# Shaping a minibinder for leucine dehydrogenase

The target, leucine dehydrogenase from Pseudomonadota: MSVFSLPDFADHEQVVFCSDDASGLKAIIAVHNSNLGPALGGCRMWHYATEDDAIRDVLRLSRGMTYKSALAGLKLGGGKSVIIGNPRTDKTPALLDAFARALNQLNGRYVAAEDSGTSVADMKYLAERTPHVAGIEDKPSHEAEGMRSGDPSPATAYGTFFGIKAAVKRKLGRDSLDGLRVAIQGVGNVGFDLARQLKEAGAELWVSDIHEENLVRARTELGASALAPEAIYAANVDVFAPCALGAILNDETIPQLHASIVAGAANNQLAEVRHGSALMHRGILYAPDYVINAGGIIDIYHERIGFQRAALLRHVEGIHDTLLEIFERADREARPTGEVADALAEERFKR

The starting design, an 83-residue minibinder: SIESIEVEKKSYGLRIRIEFPPDSTFEENRDDTFALFGDELEILGSPLGPELHSYSAKLGKYRLVFEFDLDLKIAVIKITKLQ

The binder lays its strands across a site made of loops and helices. It meets nonpolar surface at target Pro38, Pro131 and Ile305, and forms salt bridges with target Lys75, Glu137 and Arg304. All structures and outcomes here come from computational prediction, and none is measured. Every mutation is in the binder.

1. The first variant combines Arg63→Gln and Lys78→Gln. Arg63, on strand 5, grazes target Asn107, while Lys78, on strand 6, rests on target Pro131 near the like charge of Arg304. The variant scores level with the start, which is kept. Gln63 reaches target Pro131 as Gln78 nearly lets go of it, so a gain and a loss may cancel.

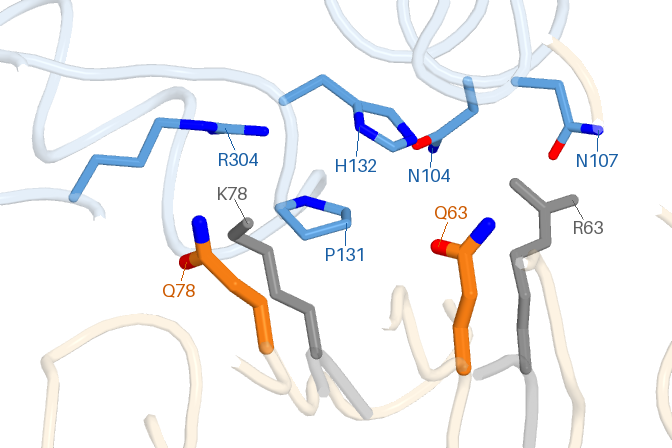
Arg63→Gln and Lys78→Gln, old side chains gray and new ones orange, with target residues including Asn107, Pro131 and Arg304 in blue. Each close-up shows one of several predicted models, with close polar atoms joined by dashes; the description keeps to bonds found in a majority of the models.

2. Arg15→Lys alters a residue hydrogen-bonded to the backbone of target Glu303, and Ile74→Met one packed against target Ile305. This pair scores below the start and cannot be placed reliably on the target. Lysine's shorter reach or methionine's flexibility could be responsible, but there are no dependable contacts to tell us.

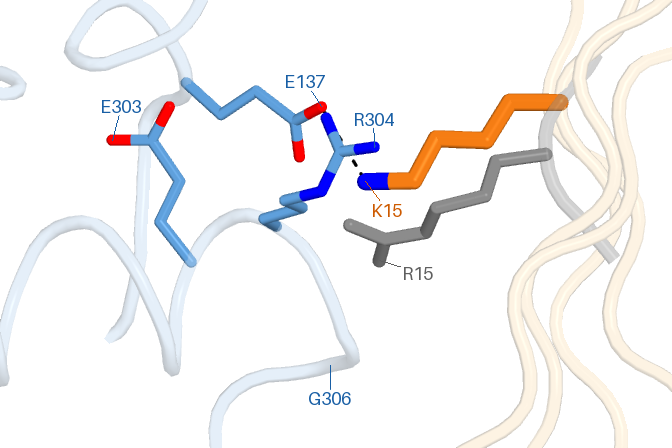
Arg15→Lys with target Glu303, Arg304 and Gly306.

3. Arg63→Gln now accompanies Thr80→Val. Arg63 lightly touches target Asn107, and Thr80, on strand 6, lies against target Pro131. Scoring far above the start, this becomes the best design so far. The binder shifts: Val80 covers target Arg129, Thr130 and Pro131, Gln63 meets Pro131 and hydrogen-bonds to His132, and binder Tyr12 moves onto target Glu128 and Ile136. Valine replaces threonine's hydroxyl with a methyl, which probably suits the nonpolar proline ring, although neither mutation is tested alone.

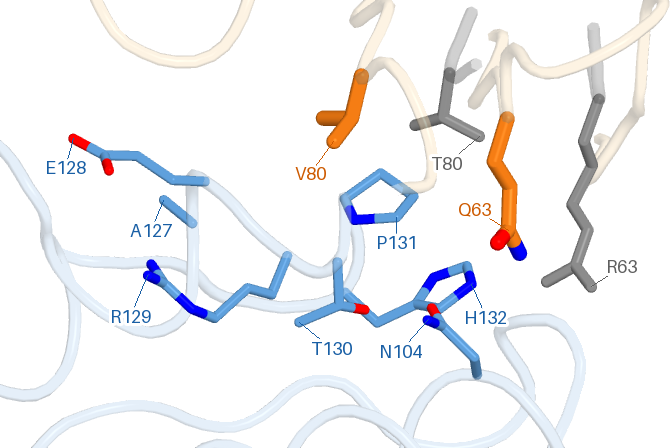
Thr80→Val and Arg63→Gln beside target residues Ala127 to His132.

4. Next come Arg17→Glu and Pro50→Ala. Arg17 now just brushes target Gly306 and Gln308, and Pro50, in a loop, sits on target Leu36. The result scores far below the best design so far, with no trustworthy binding arrangement. Either the reversed charge or a loosened loop might explain it.

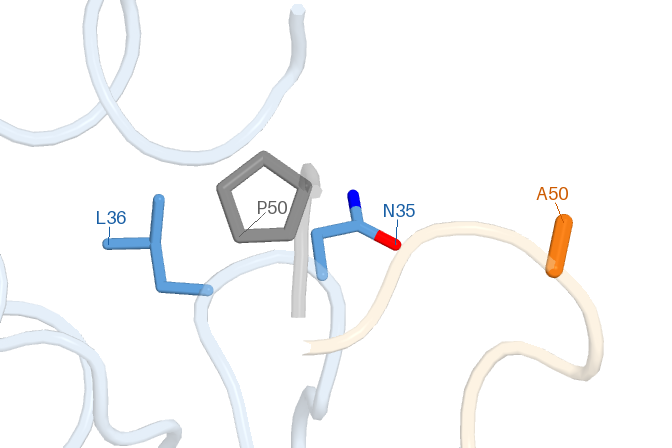
Pro50→Ala, overlaid on the earlier design's pose, with target Asn35 and Leu36.

5. Gln63→Leu and Val80→Ser change two residues packed on target Pro131, the glutamine also bonding to His132. The variant scores below the best design so far. The binder moves, leaving Leu63 without a stable partner and Ser80 only skimming the proline. Lost packing and a lost hydrogen bond are both plausible causes.

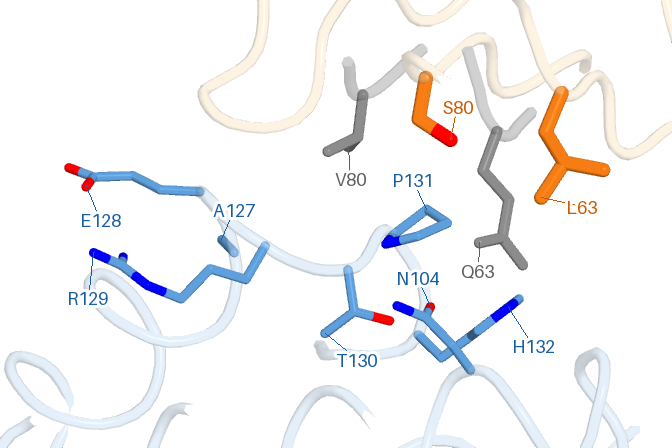
Val80→Ser and Gln63→Leu with target Arg129, Pro131 and His132.

6. Asp69→Ala is paired with Val80→Ile. Asp69 makes glancing contact with target Tyr301 and Ile305, while Val80 lies along target residues 129 to 131. Together they score far below the best design so far, and the binder's position becomes uncertain. Isoleucine may be too bulky, or the aspartate may matter for its charge near target Lys75.

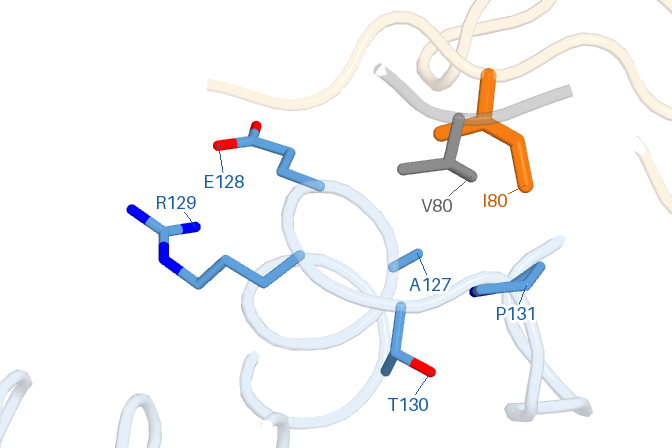
Val80→Ile beside target residues Ala127 to Pro131.

7. Leu44→Ser, on strand 3, and Val65→Met, on strand 5, replace residues resting on target Asn107 and Pro131 respectively. This variant scores far below the best design so far. Ser44 hydrogen-bonds to Asn107, and Met65 touches both Pro131 and His132, so added contacts need not help. Methionine may crowd the target loop, or leucine's packing may be missed.

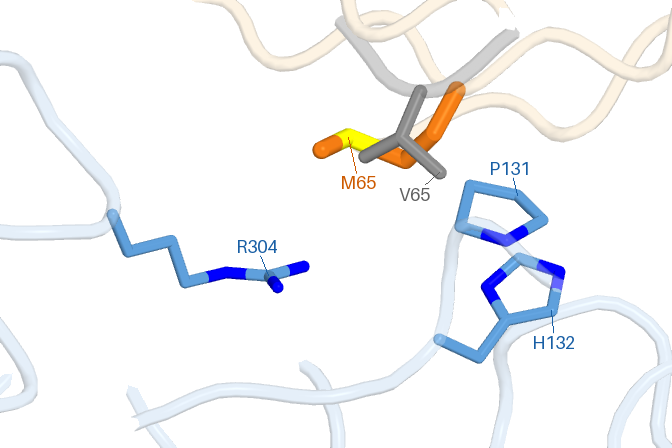
Val65→Met with target Pro131, His132 and Arg304.

8. Lys78→Met stands alone. The lysine touches target Pro131 and hydrogen-bonds to the backbone there and at Val133. The variant scores about the same as the best design so far and is not kept. Met78 lies against target Pro131 and Ile136, suggesting that nonpolar contact can stand in for those bonds.

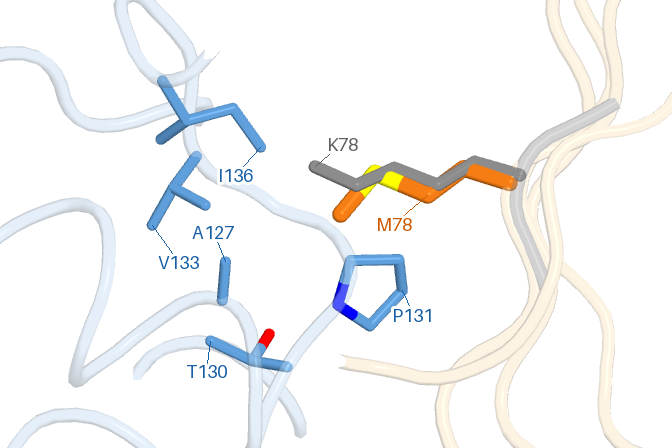
Lys78→Met with target Pro131, Val133 and Ile136.

9. Ser11→His comes with Val65→Ala. Ser11, in a loop, scarcely reaches target Glu128, and Val65 sits on target Pro131. The pair scores above the best design so far, and both are carried forward. His11 packs against target Lys124 and Glu128 and hydrogen-bonds to the Lys124 backbone, while Ala65 keeps the proline contact. Histidine's reach to this helix may help, as may alanine's small size, but their shares cannot be separated.

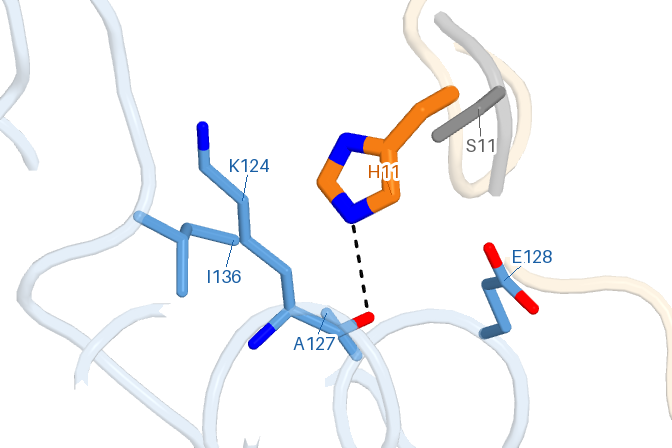
Ser11→His with target Lys124, Ala127 and Glu128.

10. Leu44→Phe and Leu64→Val alter residues now in only faint contact with target Asn107 and Pro131 respectively. The variant scores below the best design so far. Both contacts stay faint and do not explain the drop, though elsewhere binder Glu67 loses its packing on target Arg304.

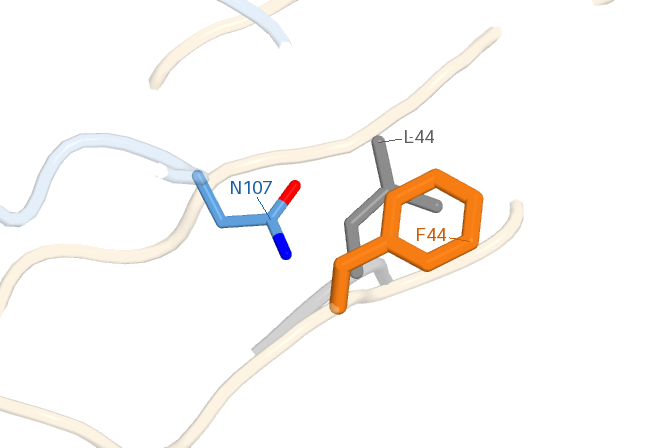
Leu44→Phe beside target Asn107.

11. Gln63→Phe and Val80→His introduce two rings. Gln63 rests on target Asn104 and Pro131, and Val80 spans target residues 128 to 131. The combination scores far below the best design so far. His80 hydrogen-bonds to the backbone of target Thr130, but Phe63 finds no lasting contact, and binder His11 and Tyr12 leave target Glu128 as the pose changes. The rings probably fit poorly around the proline loop.

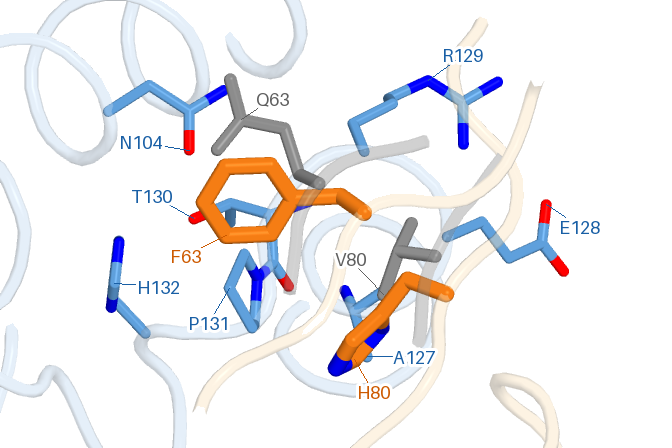
Val80→His and Gln63→Phe with target Asn104, Thr130 and Pro131.

12. Pro47→Val changes a strand 3 residue that by now has no consistent target contact. It scores above the best design so far and is kept. Val47 packs against target Gly37, Pro38 and Arg109, and binder Arg15 gains a hydrogen bond to the backbone of target Arg304. Here one mutation earns the credit, probably because valine both fills this patch and suits a strand better than proline.

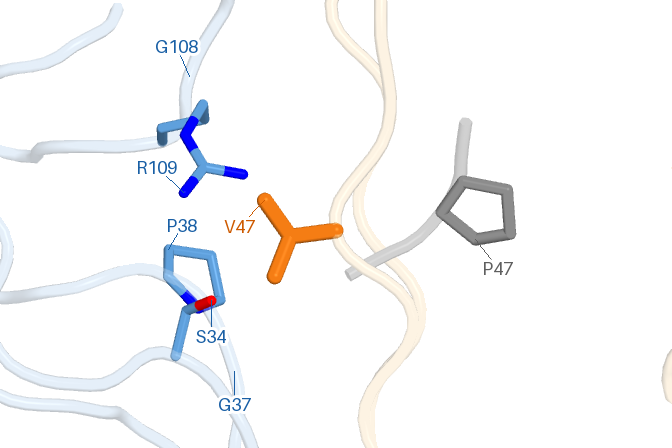
Pro47→Val with target Gly37, Pro38 and Arg109.

13. Ser54→Phe is combined with Gln63→Ser. Ser54, on strand 4, touches target Pro38, and Gln63 touches target Asn104 and Pro131. The variant scores on a par with the best design so far, which stays. Phe54 adds target Gly108, but Ser63 gives up Asn104, and hydrogen bonds to target Asn107 and His132 vanish elsewhere. These changes may offset each other.

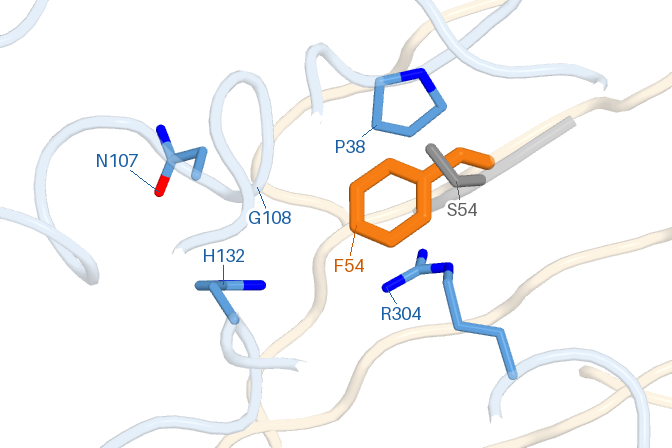
Ser54→Phe with target Pro38, Asn107 and Gly108.

14. Pro50→Ile and Glu51→Ile replace loop neighbours lying on target Leu36 and Lys75 respectively. The result scores far below the best design so far. Ile50 forms a backbone hydrogen bond with target Asn35 and touches Arg351. Ile51 still meets target Lys75, but binder Asp71 loses its salt bridge to that lysine. Removing a negative charge here may be costly, as may losing proline's rigidity.

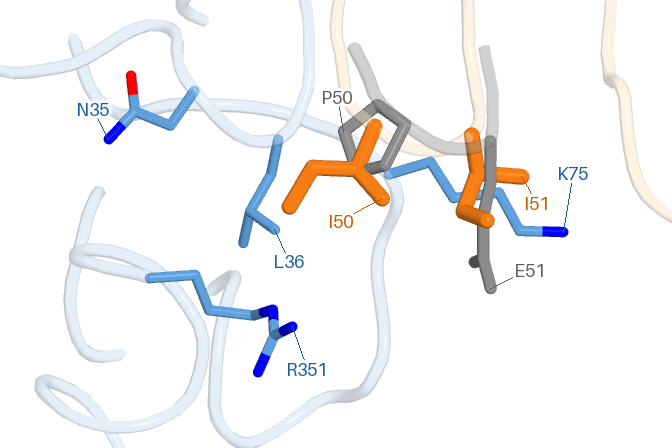
Pro50→Ile and Glu51→Ile with target Asn35, Leu36, Lys75 and Arg351.

15. Leu52→Ser accompanies Lys78→Ile. Leu52 leans on target Lys75, and Lys78 bonds to the backbone of target Pro131 and Val133. Scoring about level with the best design so far, the variant is set aside. Ser52 still meets target Lys75, and Ile78 packs against Pro131 without the hydrogen bonds, so both positions appear tolerant.

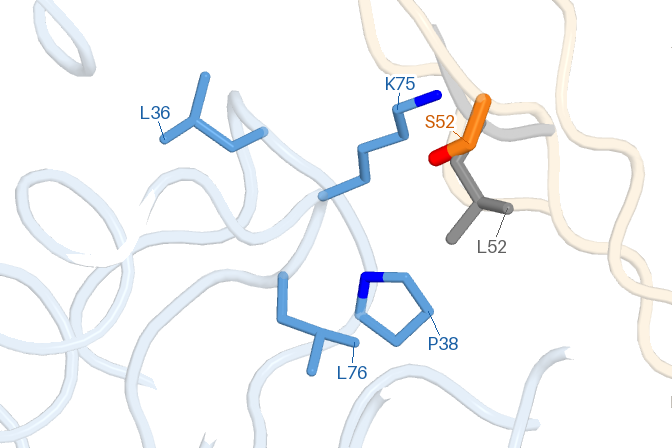
Leu52→Ser with target Leu36, Pro38, Lys75 and Leu76.

The best design overall is variant 12, which carries Ser11→His, Pro47→Val, Arg63→Gln, Val65→Ala and Thr80→Val. It scores far above the start, and its interface is predicted with confidence.

Its sequence: SIESIEVEKKHYGLRIRIEFPPDSTFEENRDDTFALFGDELEILGSVLGPELHSYSAKLGKYQLAFEFDLDLKIAVIKIVKLQ

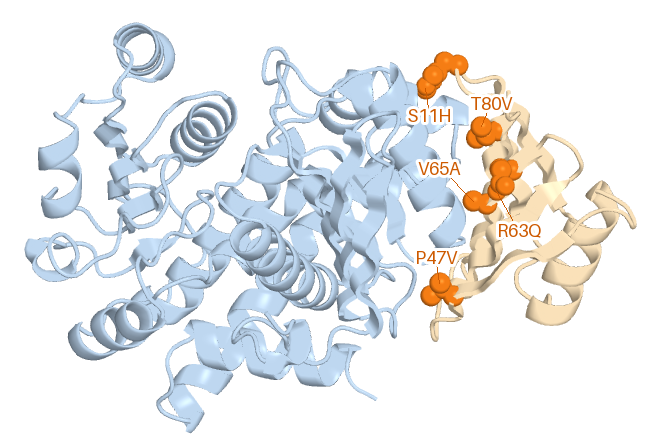
The whole final complex, target pale blue and binder pale orange, with side chains that differ from the start as orange spheres.

What does this target want from a binder? Around target Pro131, the predictions favor modest side chains: valine at binder position 80, alanine at 65 and glutamine at 63, although serine at 63 is tolerated in one pairing. On either side, they favor Val47 against target Gly37, Pro38 and Arg109, and His11 with Tyr12 along the helix bearing target Glu128. Of these preferences, only Val47 is tested alone.

Polar contacts complete the favored interface. Binder Glu51, Asp69 and Asp71 surround target Lys75, binder Lys10 and Glu67 pair with target Glu137 and Arg304, and binder Arg15 and Arg17 bond to the target backbone at residues 304 and 305. Binder position 78 accepts varied side chains, and 52 also seems permissive.

Judging from paired mutations, the predictions disfavor larger or polar replacements for Val80, bulky nonpolar residues at 63 or 65, and replacing Leu44 or Pro50. They also favor keeping the two backbone-binding arginines and the acidic residues near target Lys75.